# Mutational analysis of a nanobody designed against a FIMAH domain-containing protein

The target was a FIMAH domain-containing protein from Bacillaceae.

Target sequence: MKVLVEDFEEAGEFTSDNAAHSLNMHLTAVERFENQEAAEKVINHMNSFKLLLDQQKDNELISENAYETLQSASDILIDQWE

Starting nanobody (numbered sequentially along the chain): DVQLQASGGGSVQAGGSLRLSCVASQNISTFFTLGWYRQVPGSQRERVALIPNRNINYAGSVEGRFTISRDNAKNSIYLQMNNLKPEDSAVYYCRALSLREYWGQGTQVTVSS

Here is the predicted structure of the unmutated complex.
């Protein structure tokens, strides 16, 4: 997930460095829970990540292309842990 | 496991053209990003061209000269390199990204003056 955010940041799909950074900070916490095999926390924090994506889209901080791709990737990751 | 096979490198004189190919062992429509990177010995890999889902992005130094494309039916991505310069000499790597990152073994491009 973090490498995917970095690809979109490198491609200029965020309007500010803070937008991409906020997503990666959240995903750092998710990676910690993945390493602990804490499935409920992974799912809960990924659902919070999806809400953050909605907020960034609503505030025009993220492109439609990056938003849709990160939402799809989030759904796939959640499905792997359910 | 996903395997990426890069090919099409070689030697060419400045101003020439080469086309790189990368064949994936699975359907490339399942990846979130596809791209080409290059590396000169002693330096880090650098982005050349990236397909972040539906968009295309190029490094500034290659824009207008290089074209990335994909063929989902052949599970392949391509890099058309025109008007090659000696500074384009490098090992070129294809990369595919899902929730995991996959790299090809690389193909050498050498541009002589």
């Amino acid at each position: 997930m973090k490498v995917l955010v970095e690809d979109f940041e490198e491609a200029g799909e965020f309007t500010s460095d803070n937008a991409a950074h906020s997503l990666n900070m959240h995903l750092t916490a998710v990676e910690r829970f993945e390493n602990q095999e804490a499935a409920e926390k992974v799912i809960n924090h990924m659902n919070s990540f999806k809400l953050l994506l909605d907020q960034q889209k609503d505030n025009e901080l993220i492109s439609e292309n990056a938003y849709e791709t990160l939402q799809s990737a989030s759904d796939i990751l959640i499905d792997q842990w359910e | 496991d996903v395997q990426l096979q890069a090919s099409g490198g070689g030697s060419v004189q400045a101003g020439g053209s080469l086309r790189l190919s990368c064949v994936a062992s699975q359907n490339i429509s399942t990846f979130f990003t596809l791209g080409w990177y290059r590396q000169v010995p002693g330096s880090q890999r650098e982005r050349v061209a990236l397909i972040p889902n539906r968009n295309i992005n190029y490094a500034g130094s290659v824009e207008g000269r290089f074209t990335i494309s994909r063929d989902n039916a052949k599970n392949s991505i391509y890099l058309q390199m025109n008007n090659l310069k000696p500074e384009d000499s490098a090992v070129y790597y294809c990369r595919a990204l899902s929730l995991r990152e996959y790299w090809g073994q690389g193909t050498q491009v050498t541009v002589s003056s």

All structures and binding effects described here were computed, and none was measured.

## 1. L97I

The mutation L97I altered a CDR3 leucine that lay against target V3 and L4. Predicted binding after L97I was far weaker, and the starting design remained the incumbent. The mutant could not be placed reliably on the target, so no contacts were available to explain the loss. Isoleucine is similarly hydrophobic but branches nearer the backbone, which may have disturbed the loop.

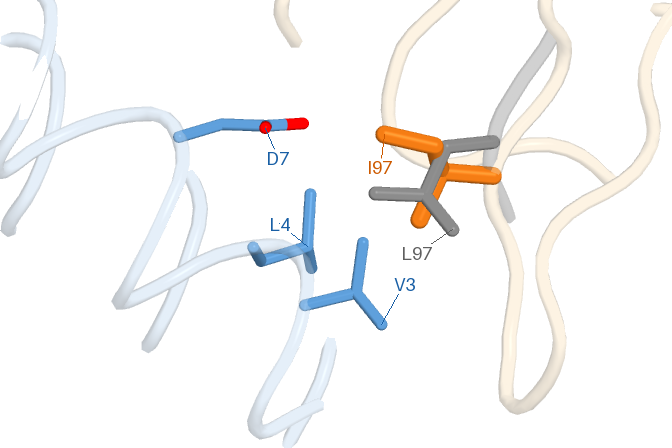
L97I with target V3, L4 and D7, showing the old side chain in gray, the new one in orange and target residues in blue. These views use one predicted model apiece and draw its polar contacts as dashes; a bond that most other predictions lack is treated as absent in the text.

## 2. R95N

R95N replaced the CDR3 arginine that formed a salt bridge with target D7. Placed in the incumbent, it seemed highly unfavorable to modelled binding and was discarded. No dependable binding orientation emerged. Asparagine is short and neutral, and probably could not substitute for a long, positive side chain opposite the aspartate.

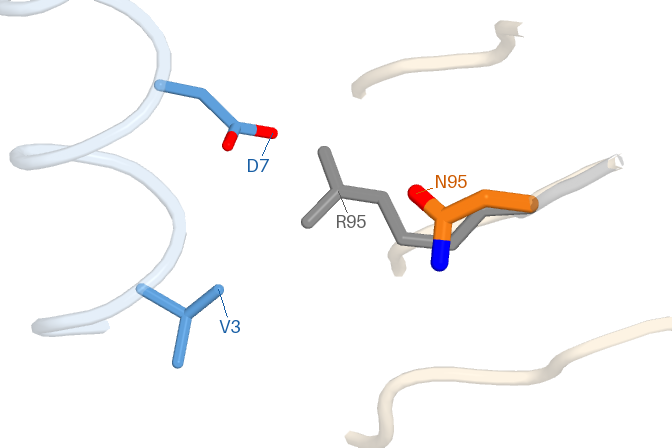
R95N, with the mutant laid onto the earlier design's pose, beside target V3 and D7.

## 3. L97G

L97G removed the CDR3 side chain that rested on target V3 and L4. This mutation tended to leave predicted binding alone, and the incumbent was retained. G97 only grazed target L4, while binder L99 gained a backbone-to-backbone hydrogen bond with target M1 and contact with target A73. In CDR2, R54 exchanged its backbone hydrogen bond to target N65 for packing, and N53 stopped packing against target T69. The leucine's contacts thus appeared dispensable or readily compensated, suggesting that isoleucine had introduced a problem of its own.

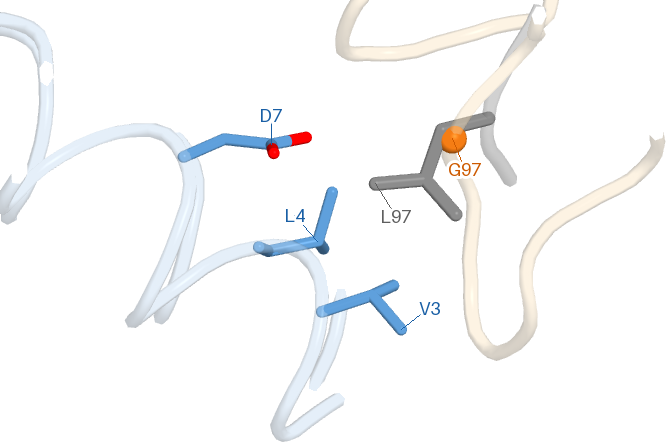
L97G with target V3, L4 and D7.

## 4. L50D/P52A

L50D/P52A changed two CDR2 residues: L50 touched target D7, and P52 lay against target F8 while its backbone hydrogen-bonded to target N65. The pair had essentially no effect on computed binding and was not adopted. D50 made no persistent contact, and A52 kept only the backbone bond. The salt bridge from binder framework R47 to target E10 disappeared, as did packing of binder T33 and N53 against target D7 and T69, respectively. These contacts may have contributed little, although opposing effects of the two mutations could not be excluded.

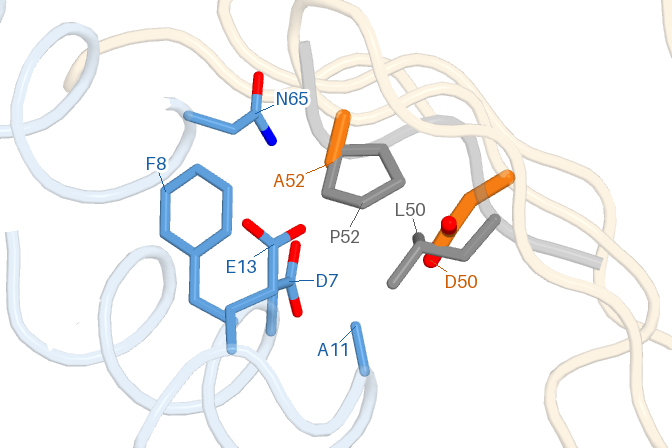
L50D/P52A with target D7, F8, A11, E13 and N65.

## 5. P52I/N55S

P52I/N55S replaced the CDR2 proline that met target F8 and N65, and an asparagine that hydrogen-bonded to target E13 and leaned on N65. Predicted binding after P52I/N55S was stronger, and this mutant became the incumbent. I52 preserved the proline's contacts, and S55 hydrogen-bonded to both target E13 and N65, although binder R54 lost its backbone bond to the latter. Isoleucine plausibly suited the aromatic ring of F8, and the compact serine its polar neighbors, but neither mutation could be credited separately.

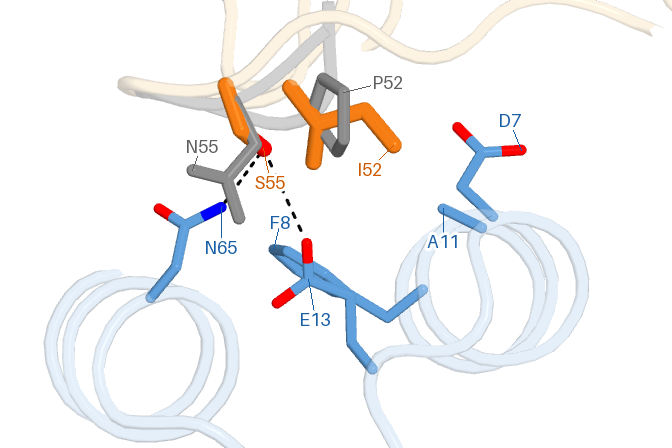
P52I/N55S with target D7, F8, A11, E13 and N65.

## 6. I52V/L99P

I52V/L99P shortened the CDR2 residue contacting target F8 and N65 and replaced the CDR3 leucine nestled against target M1, I76 and L77. In the incumbent, the combination seemed very unfavorable to predicted binding, and it was dropped. The modelled complex was too uncertain to assign contacts. Proline could have both constrained CDR3 and removed hydrophobic packing, but a contribution from valine remained possible.

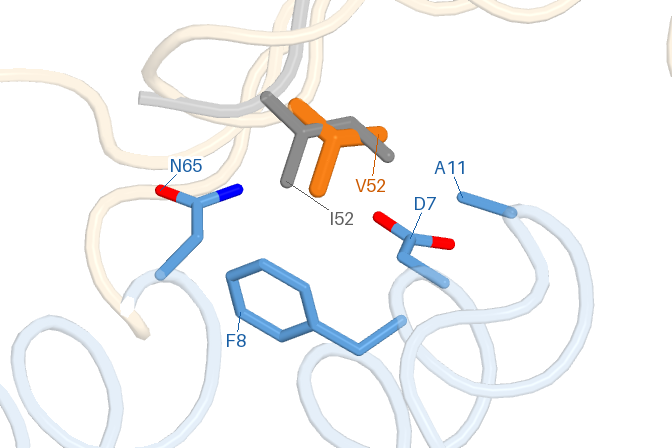
I52V with target D7, F8, A11 and N65.

## 7. N53W

N53W placed tryptophan at a CDR2 position where asparagine hydrogen-bonded to target N65 and T69. The mutation tended to worsen modelled binding and was not kept. W53 rested against target N65 but formed neither hydrogen bond. Its large ring system may have been difficult to accommodate so close to the target helix.

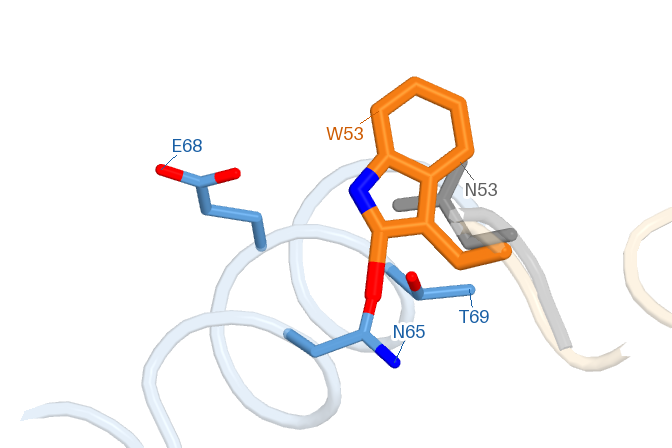
N53W with target N65, E68 and T69.

## 8. N53G

N53G removed the same CDR2 side chain, the hydrogen-bonding partner of target N65 and T69. It greatly improved predicted binding and joined P52I/N55S in the incumbent. G53 made only glancing contact with target F8, N65 and T69, while binder R54 recovered its backbone hydrogen bond to target N65. Both glycine and tryptophan had given up the asparagine's hydrogen bonds, so their opposite outcomes pointed to size or backbone freedom. Glycine probably let the loop settle more comfortably against the helix.

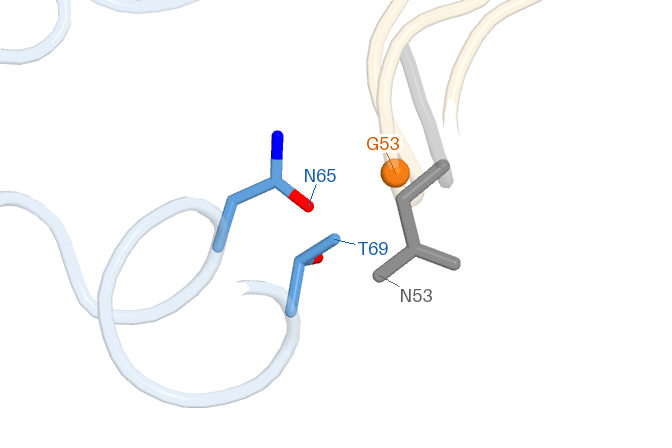
N53G with target N65 and T69.

## 9. L97D

L97D introduced aspartate where the CDR3 leucine covered target V3 and L4. Computed binding after L97D was much weaker, and the incumbent stood. D97 lay close to the likewise negative target D7. Elsewhere, binder F32 gained contact with target S72, and binder R47 ceased packing against target E10. Because glycine had been tolerated here, charge repulsion was a likelier explanation than the loss of leucine itself.

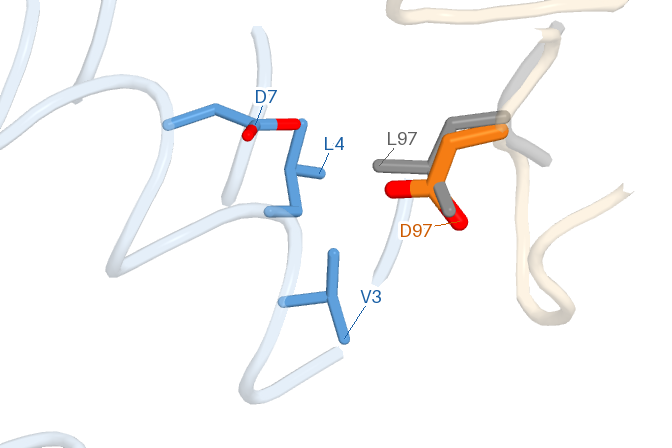
L97D with target V3, L4 and D7.

## 10. F32P/R54F

F32P/R54F altered CDR1 F32, which spanned target L4, T69, A73 and I76, and CDR2 R54, which made a salt bridge to target E68 and a backbone hydrogen bond to target N65. The pair appeared unfavorable to predicted binding and was set aside. P32 reached only target L4. F54 kept the backbone bond and lay against target N65 and E68 without a salt bridge, and binder T33 lost its packing with target D7. Removing the aromatic ring from a largely hydrophobic patch was a plausible cause, although the mutations were not tested separately.

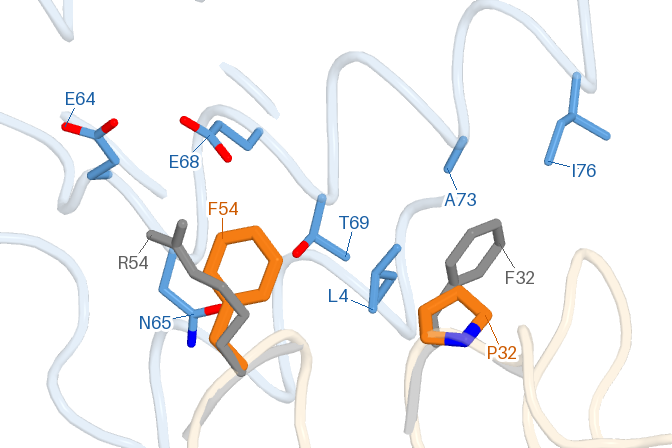
F32P/R54F with target L4, E64, N65, E68, T69, A73 and I76.

## 11. L50N

L50N changed a CDR2 leucine that, in this incumbent, no longer contacted the target consistently. The mutation tended to improve predicted binding and was carried forward. N50 also lacked a stable target partner. The salt bridge between binder R47 and target E10 was lost, along with packing of binder T33 and N57 against target D7 and A11, respectively. The contacts did not explain the gain.

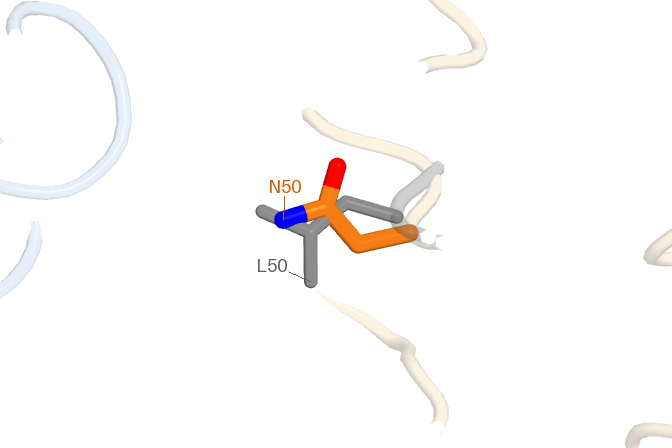
L50N, with no target residue close enough to be drawn.

## 12. R95E/L99M

R95E/L99M changed two CDR3 residues, the arginine paired with target D7 and the leucine touching target M1, I76 and L77. The combination severely weakened modelled binding and was rejected. E95 placed a negative charge near target D7, whereas M99 maintained hydrophobic contact, now with target A73, I76 and L77. Charge reversal was the more likely cause, in keeping with R95N, but the effect of methionine was not isolated.

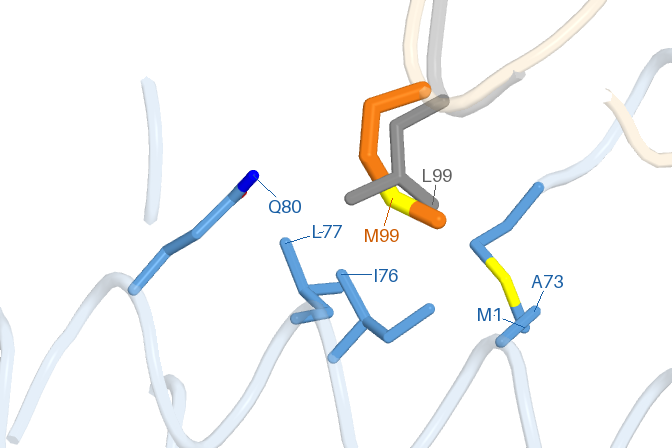
L99M with target M1, A73, I76, L77 and Q80.

## 13. N57A

N57A trimmed a CDR2 asparagine that only brushed target A11. Binding after N57A was predicted to be weaker, so asparagine was retained. A57 made the same marginal contact, leaving the loss unexplained by the interface. The asparagine may have helped to support the nanobody's own conformation.

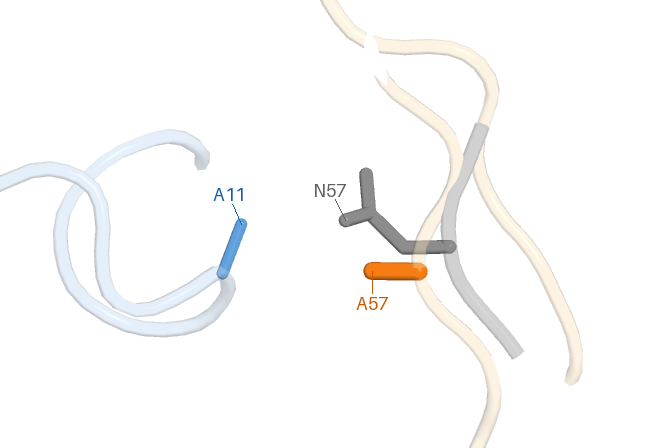
N57A with target A11.

## 14. T33H

T33H replaced the CDR1 threonine that hydrogen-bonded to target D7. Introduced into the incumbent, it seemed strongly unfavorable to computed binding and was not retained. H33 kept a hydrogen bond to target D7 and also pressed against it. Binder F32 gained contact with target S72, while binder R47 lost its packing against target E10. These changes did not readily account for so large a loss, although the bulkier ring may have crowded the site around D7.

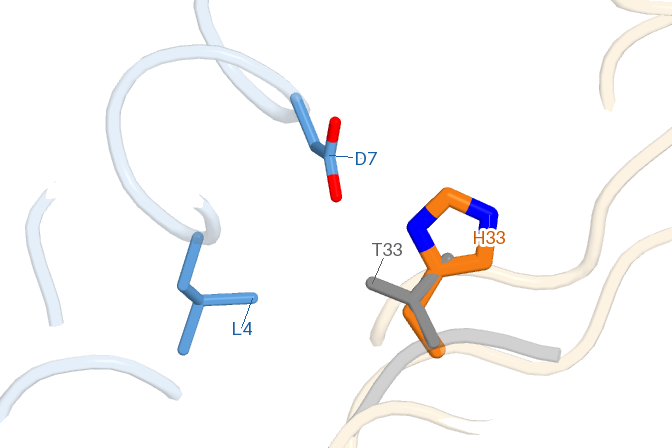
T33H with target L4 and D7.

## 15. R54N

R54N replaced the CDR2 arginine that formed a salt bridge with target E68 and met target N65 through packing and a backbone hydrogen bond. It tended to leave predicted binding unchanged, and the incumbent was kept. N54 preserved both interactions with target N65 but lost the salt bridge. That charge pair therefore seemed to add little, as is common for salt bridges exposed to water.

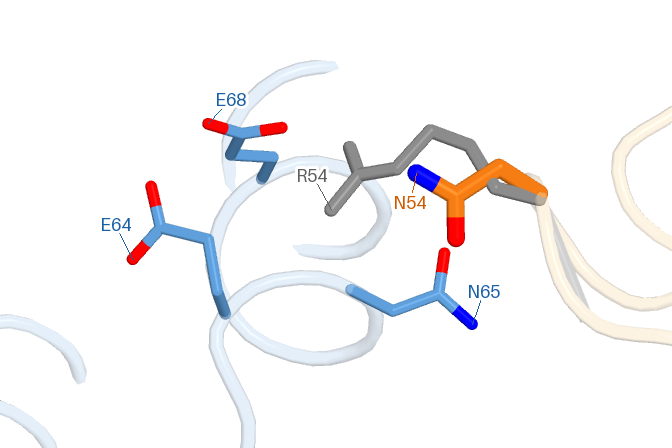
R54N with target E64, N65 and E68.

## 16. L99E

L99E substituted glutamate for the CDR3 leucine seated against target M1, I76 and L77. It sharply weakened predicted binding and was discarded. E99 found no lasting contact with the target. A carboxylate is costly to remove from water, and this nonpolar patch probably offered nothing to offset that cost.

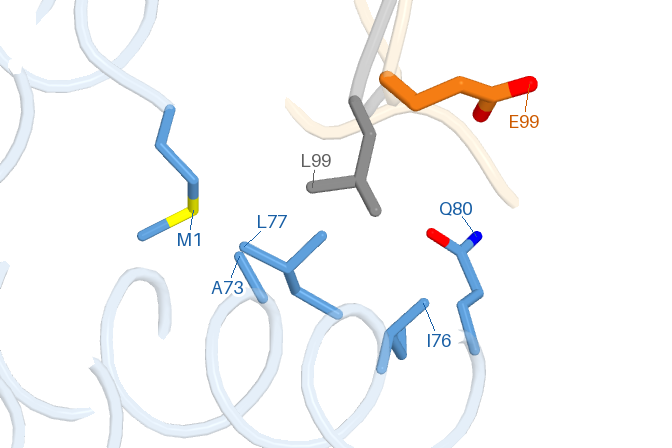
L99E with target M1, A73, I76, L77 and Q80.

## Final design and target preferences

The best design overall carried L50N/P52I/N53G/N55S. It was predicted to bind far better than the starting nanobody, and its interface was modelled with confidence.

Final sequence: DVQLQASGGGSVQAGGSLRLSCVASQNISTFFTLGWYRQVPGSQRERVANIIGRSINYAGSVEGRFTISRDNAKNSIYLQMNNLKPEDSAVYYCRALSLREYWGQGTQVTVSS

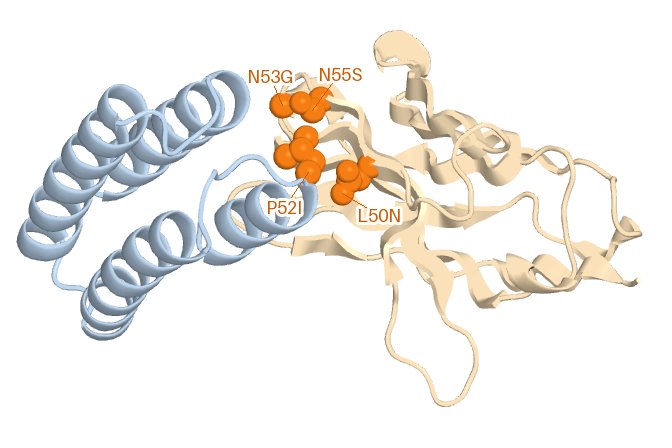
The whole final complex, with the target in pale blue, the binder in pale orange and the side chains that differ from the start as orange spheres.

The predictions favored hydrophobic side chains over the nonpolar face of the target helices, with binder F32 against target L4, T69, A73 and I76, and binder L99 against target M1, I76 and L77. Target D7 was best served by the positive charge of binder R95 together with the small hydrogen-bonding side chain of binder T33. Binder L97 covered target V3 and L4, although glycine served about as well.

In CDR2, the predictions favored glycine at position 53 and, as a pair, hydrophobic I52 beside target F8 with small, polar S55 linking target E13 and N65. Asparagine was preferred at binder positions 50 and 57 for reasons the contacts did not reveal. The salt bridges to target E10 and E68 appeared dispensable.

The predictions disfavored acidic residues at binder positions 97 and 99, loss of the arginine at 95, isoleucine at 97, and bulky rings at 33 and 53. Proline at binder position 32 or 99 was also suspect, although each was examined only alongside another mutation.